User: My target is a DUF3990 domain-containing protein from Prevotella: MILYHGSNQIIEQIDLSKGRKGKDFGQGFYLSDSFEQAKLMAENTVARMECGESCITKFEFDDNLLHSPVDVKVKLFTEYNIEWARFIIANRNNRSTSAIHNYDIVYGPIADDRVGLQLQRYRQQYISLEQLVEELKYKRPTFQYFFGTEKAICHLIIMKG

The starting minibinder is: MSRANRRVARMLEEVAERATREPRESQPAFYADIIDNVFEQIGRLIKLSAYLDGVSEEEAQRRLLPYINRALDAVWRQRNAMQ

The two are predicted to dock like this:
């Protein structure tokens, strides 16, 4: 399958240490199977960094690895649920250099602008975890692919052009 | 409910109204800033209510929770309508 990375520059080499802390699945390399989502990621990065241009980098990835993993630990979240919400919140609160999980690859819903309001409501204790999940069950998720380790990124092949 | 709570409830409605008037064509990062500003304003209004009612911020939050969530529901619905 083809995965897309949106940034303010073309990715020539993956550098896991350049990943932002406090993201949904932790510090690592994030990809989308949607070109339009990657375009939004690139535009957001350009706006935040105030430099560079909207750039999309393509990667080839064998998605059989998600269901029949070899030499990697994989976590799959297929929906907005309590387990996913707890995982997202724990990783977003992690300010340390150490990961709070040991997965090499994580697949799951994006906590984007459409759901970010409800996540913040939960964090502020304005709604319960059960209310958060109930509010999200009508939403069709947009998914992301997290690659957190060198073993994981070895399964990504940069596509030229 | 107290006179202070009614005043703060109207101010919560105004926070939501201002947030929904922001340009719909804004970049995603700009929308995240709008959301952060909404939560900051709500936090200030909780503190104001606690001061006016002479209660803890936790108690003020509990009293205002229906109004806080009504305001945030309005922002949430407006964002979903943009899809």
């Amino acid at each position: 399958m083809i995965l897309y990375h949106g940034s303010n520059q073309i990715i020539e080499q993956i550098d896991l240490s350049k990943g932002r802390k406090g993201k949904d699945f932790g510090q690592g390399f994030y990809l989308s199977d949607s070109f339009e989502q990657a375009k939004l990621m690139a535009e957001n990065t350009v706006a935040r960094m105030e430099c560079g241009e909207s750039c999309i980098t393509k990667f080839e990835f064998d998605d059989n690895l998600l269901h029949s993993p070899v030499d990697v630990k994989v976590k799959l979240f297929t929906e907005y649920n309590i387990e996913w919400a707890r995982f997202i919140i724990a990783n977003r609160n992690n300010r340390s250099t150490s990961a709070i999980h040991n997965y090499d690859i994580v697949y799951g819903p994006i906590a984007d602008d459409r759901v970010g309001l409800q996540l913040q409501r939960y964090r502020q204790q304005y709604i319960s975890l059960e209310q958060l999940v109930e509010e999200l069950k009508y939403k069709r998720p947009t998914f992301q692919y997290f690659f957190g380790t060198e073993k994981a990124i070895c399964h990504l092949i940069i596509m030229k052009g | 409910m107290s006179r202070a709570n009614r005043r703060v409830a109207r101010m919560l409605e105004e926070v939501a109204e201002r947030a929904t008037r922001e340009p719909r064509e804004s970049q995603p990062a700009f929308y995240a800033d709008i959301i952060d500003n909404v939560f900051e304003q709500i936090g200030r209004l909780i503190k104001l209510s606690a001061y006016l009612d002479g209660v803890s911020e936790e108690e003020a939050q509990r009293r205002l929770l229906p109004y806080i969530n009504r305001a945030l529901d309005a922002v949430w619905r407006q964002r979903n309508a943009m899809q």

How does it sit?

Model: Its second and third helices face the target. Binder F39, I42, I46, L65, I68 and L72 surround target loop residue Y126, while binder I35 and W76 lie against the target helix carrying L117. Binder D73 and R79 form salt bridges with target R121 and D113, respectively. All structures and binding effects here are computational predictions, not measurements.

User: The start is our first reference. Binder F39 touches target L117, Q120, R121, Q124 and Y126, and binder N80 hydrogen-bonds to target K139. Would you expect F39->I with N80->H to help engagement?

Model: No, the pair is predicted to hinder it. No reliable pose emerges. Isoleucine may cover less surface than the ring, though histidine could also disturb the hydrogen bond.

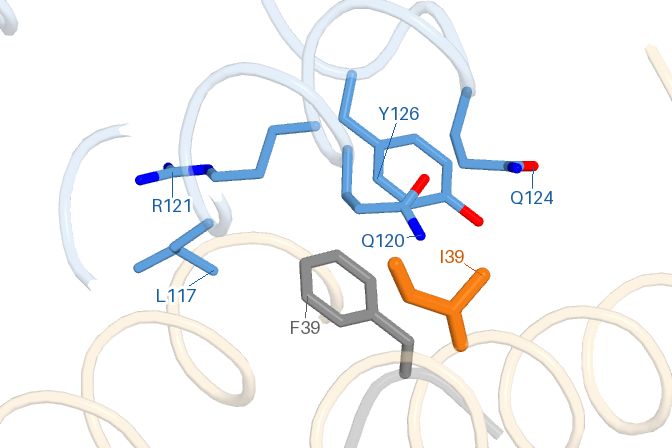
F39->I beside target L117, R121 and Y126, with the old side chain gray, the new one orange and target residues blue. Only one of the repeated predictions is pictured each time, with dashes for its possible hydrogen bonds; some don't hold up in repeat predictions, and the text doesn't count them.

User: Binder I68 rests against target Y126. Suppose F39->I came with I68->T instead. What would happen to binding?

Model: It would be expected to weaken greatly. The binder's placement is uncertain, but both mutations plausibly remove nonpolar cover from the same target tyrosine.

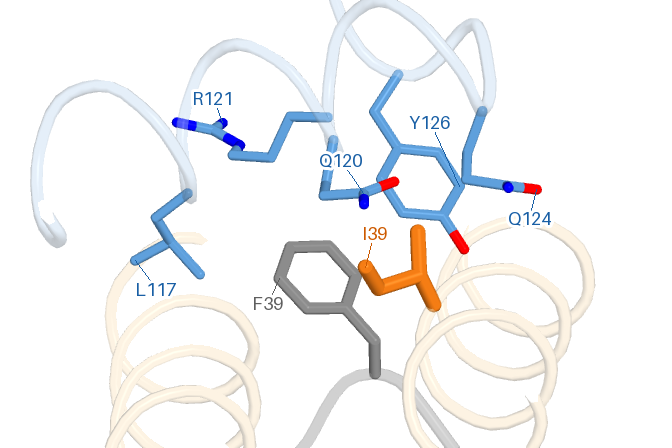
F39->I among target L117, Q120, R121, Q124 and Y126.

User: Binder W76 lies against target R114, L117 and Q118. Should I prioritize W76->D?

Model: No, predicted binding falls sharply, leaving no dependable pose. A short, charged aspartate probably cannot replace a broad ring against the leucine and the carbon stretches of its neighbors.

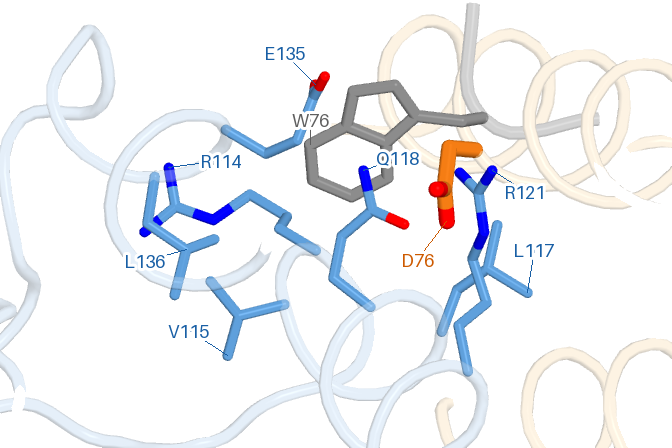
W76->D overlaid on the reference pose, near target R114, L117 and Q118.

User: Binder Y31 touches target D113. Would Y31->N with W76->K help the binder engage?

Model: No, modelled engagement is far worse, and the new contacts cannot be assigned. Losing both aromatic rings likely costs packing, although this trial cannot divide the blame.

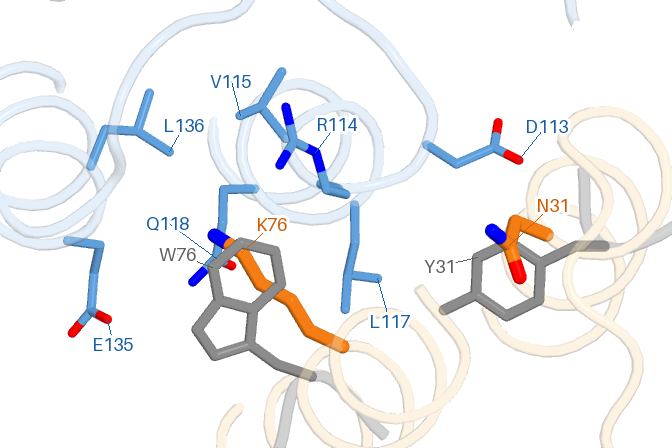
Y31->N and W76->K overlaid on the reference pose, near target D113, R114 and L117.

User: Suppose F39->D alone replaced the ring between target L117 and Y126. What would happen?

Model: Binding is predicted to weaken severely. There is no trustworthy pose, but aspartate would presumably give up the ring's packing and put a charge where water has poor access.

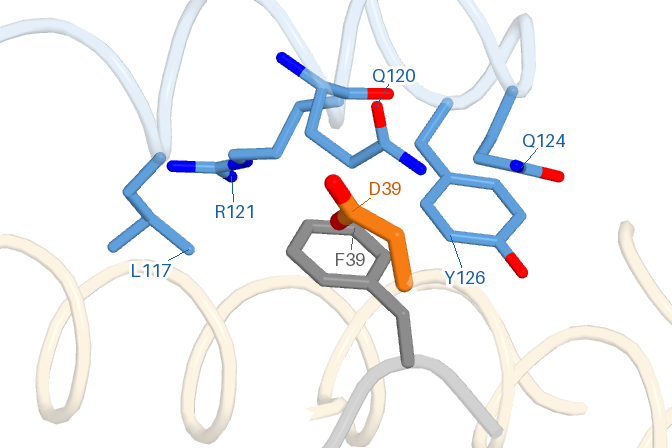
F39->D overlaid on the reference pose, near target L117, R121 and Y126.

User: Binder I42 contacts target Y126. Is I42->W with W76->D worth prioritizing?

Model: No, computed binding drops steeply, with no settled placement. W76->D is already very damaging alone, so this says little about tryptophan at binder position 42.

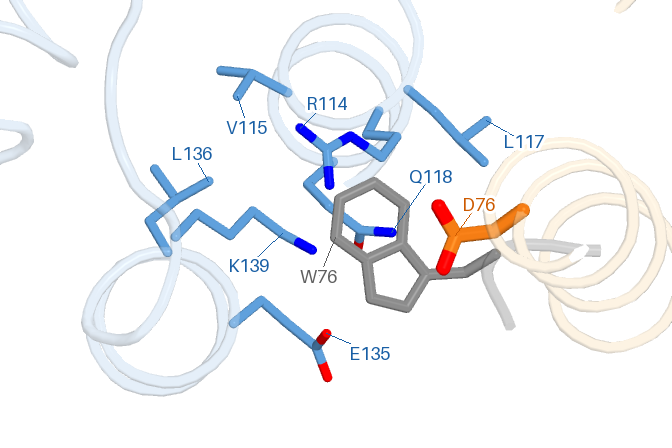
W76->D beside target R114, L117 and Q118.

User: Would you expect I68->L with R79->K to help? These binder positions contact target Y126 and D113, respectively.

Model: No, they are predicted to hinder engagement. Both preserve chemical character, so shape or reach may matter, but no reliable structure shows how.

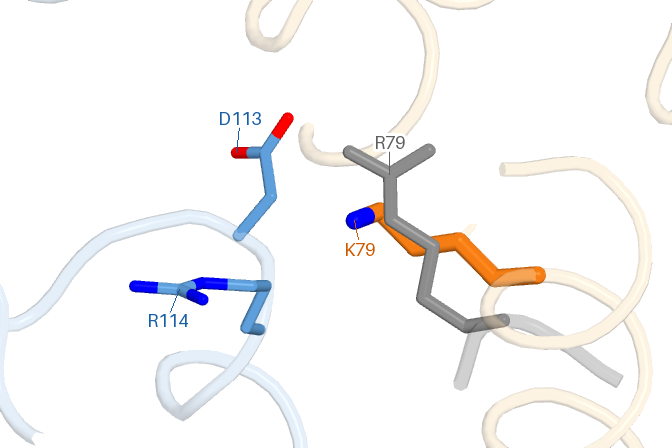
R79->K overlaid on the reference pose, near target D113 and R114.

User: Binder L72 sits against target R121 and Y126. Suppose L72->F were introduced. How would binding respond?

Model: It would probably weaken, though this prediction is tentative and the pose unclear. The ring may be too bulky for the space leucine fills.

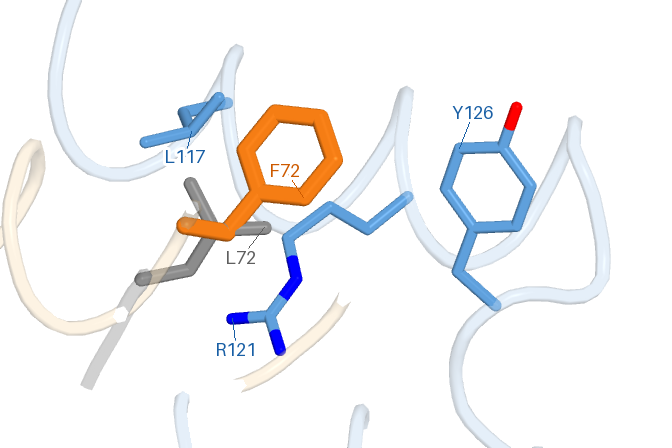
L72->F beside target L117, R121 and Y126.

User: Should I prioritize W76->Y with R79->L? That changes the ring over target L117 and removes the salt bridge to target D113.

Model: Yes, predicted binding rises greatly, and this becomes the reference. Binder Y76 still touches target R114, L117 and Q118, and adds hydrogen bonds to target E135 and K139. Binder L79 lies against target D113, R114 and L117, while binder Q83 loses its hydrogen bond to target R114. The new bonds, the leucine's nonpolar packing or both could explain the gain.

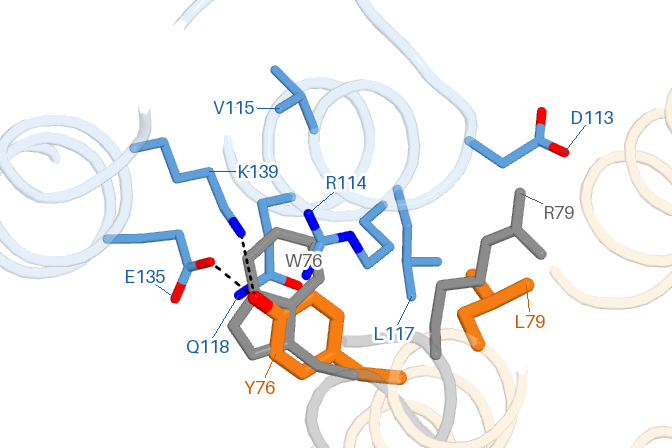
W76->Y and R79->L with target D113, R114, L117, E135 and K139.

User: Binder A32 only grazes target D113. Would A32->R help engagement?

Model: Yes, it is predicted to help, and it joins the reference. Binder R32 hydrogen-bonds to the backbone of target G22, which may outweigh repulsion from nearby target R92 and R95. Binder Y31 also regains contact with target D113, while binder L79 loses touch with target L117.

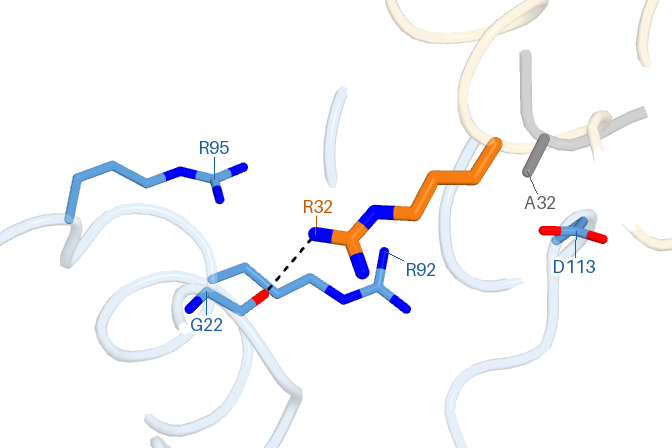
A32->R with target G22, R92, R95 and D113.

User: Binder Q27, in a loop, makes no lasting target contact. What would happen with Q27->H?

Model: Binding is expected to improve, so this mutation is carried forward too. Binder H27 settles against target N44 and A47, probably helping by extending the interface along another target helix.

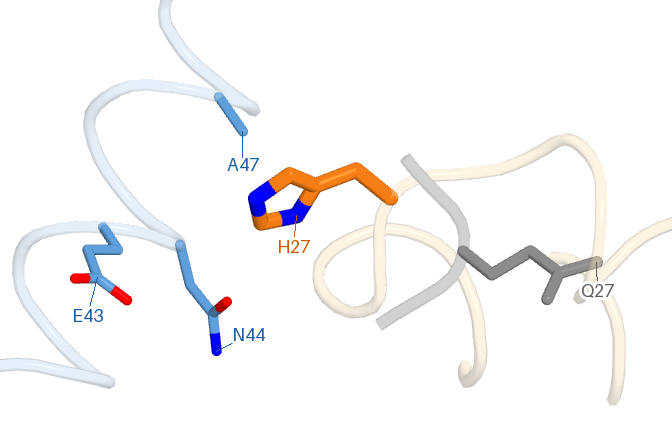
Q27->H beside target E43, N44 and A47.

User: Binder R32 bonds to target G22 and leans on target R92, while binder Y76 bonds to target E135 and K139. Should I prioritize R32->E with Y76->K?

Model: No, predicted binding falls far below the reference. Binder E32 merely brushes target D113. Binder K76 forms a salt bridge with target E135 and, along with binder V75, touches target L117, but it sits near the positive target R114. That repulsion and the lost contacts at both positions likely outweigh the bridge.

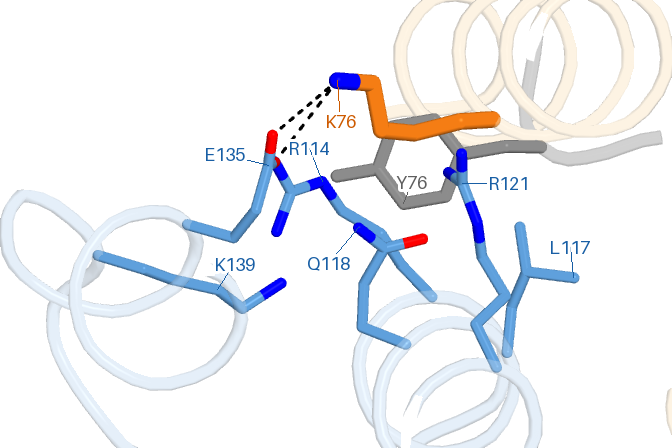
Y76->K with target R114, L117 and E135.

User: Binder P23, in the first helix, has no stable target contact. Would P23->I help together with Y76->M, which gives up the tyrosine's hydrogen bonds?

Model: Yes, modelled engagement improves, and both enter the reference. Binder M76 fits against target R114, L117 and Q118. Binder V75 gains contact with target L117, and binder N80 loses contact with target R114. The tyrosine's bonds therefore seem dispensable. Binder I23 still makes no steady contact, but replacing proline might stabilize its helix, so neither mutation earns sole credit.

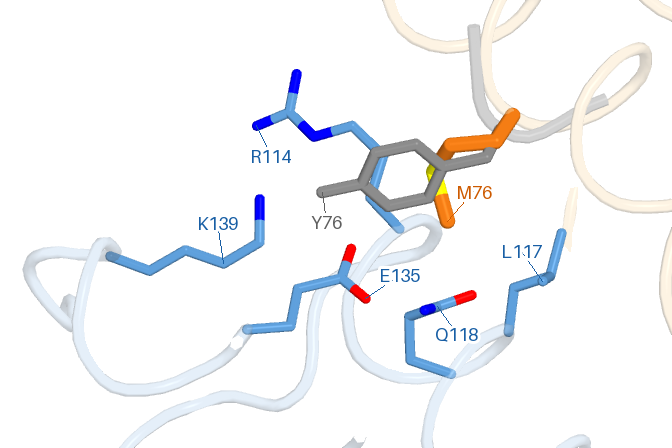
Y76->M beside target R114, L117 and Q118.

User: Suppose F39->Y added a hydroxyl to the ring between target L117 and Y126. What then?

Model: Probably little change in predicted binding, so the reference keeps F39. Binder Y39 retains most of the packing and hydrogen-bonds to the backbone of target L117 and R121, while binder N69 gains a backbone hydrogen bond with target R121. These bonds may only repay the cost of shedding water.

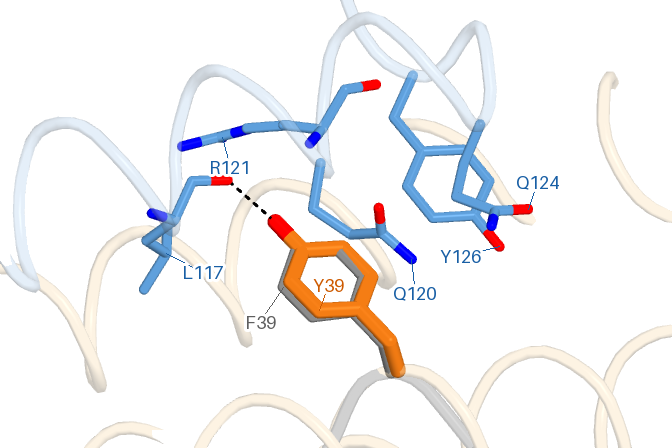
F39->Y with target L117, R121 and Y126.

User: Binder N69 hydrogen-bonds to target R121 and the backbone of target Y126, and binder L79 touches target R114. Should N69->R with L79->E be a priority?

Model: No, computed binding falls sharply, and no credible pose remains. Arginine could break those bonds and repel target R121, while glutamate could lose packing and repel target D113.

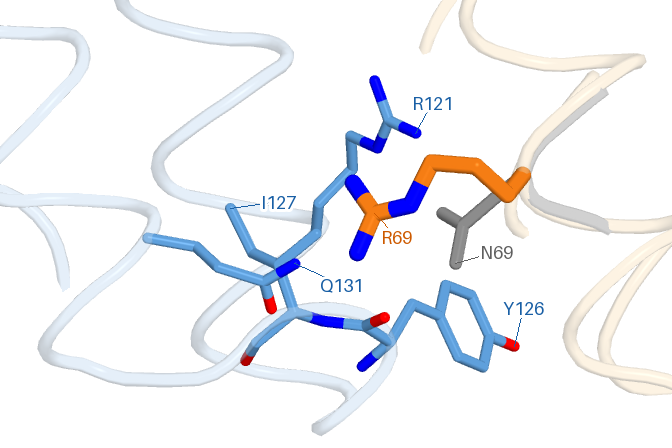
N69->R overlaid on the reference pose, near target R121, Y126 and I127.

User: Which design ranks highest overall?

Model: The one carrying P23->I, Q27->H, A32->R, W76->M and R79->L, which is predicted to bind far better than the start: MSRANRRVARMLEEVAERATREIRESHPAFYRDIIDNVFEQIGRLIKLSAYLDGVSEEEAQRRLLPYINRALDAVMRQLNAMQ

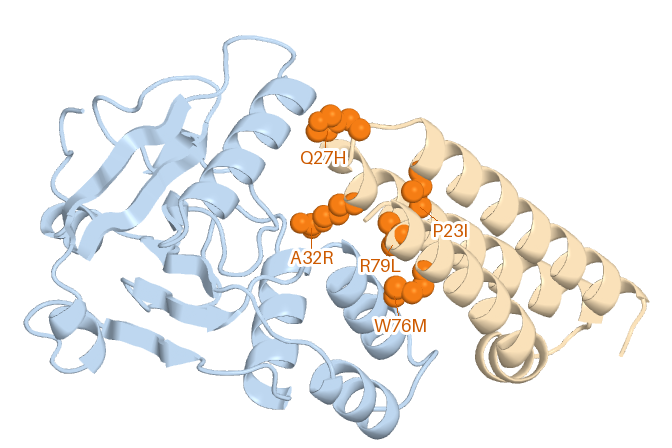
The final complex, with the target pale blue, the binder pale orange and side chains that differ from the start as orange spheres.

User: What does this target want from a binder?

Model: The predictions favor nonpolar cover for target Y126 and L117. On the binder, that means phenylalanine or tyrosine at 39, with aliphatic residues at 35, 42, 46, 65, 68 and 72. Binder position 76 suits a sizeable uncharged side chain, with methionine or tyrosine doing well alongside leucine at 79. Binder N69 and D73 supply polar partners for target R121, and at the edge, binder H27 and R32 each improve predicted binding.

The predictions argue against aspartate at binder position 39 or 76, and probably against extra bulk at 72. Lysine at 76, substitutions at 68, and N69->R with L79->E also look unfavorable, though that evidence comes only from paired mutations. Above all, they favor keeping the central packing intact, since an added hydrogen bond or salt bridge need not bring a gain.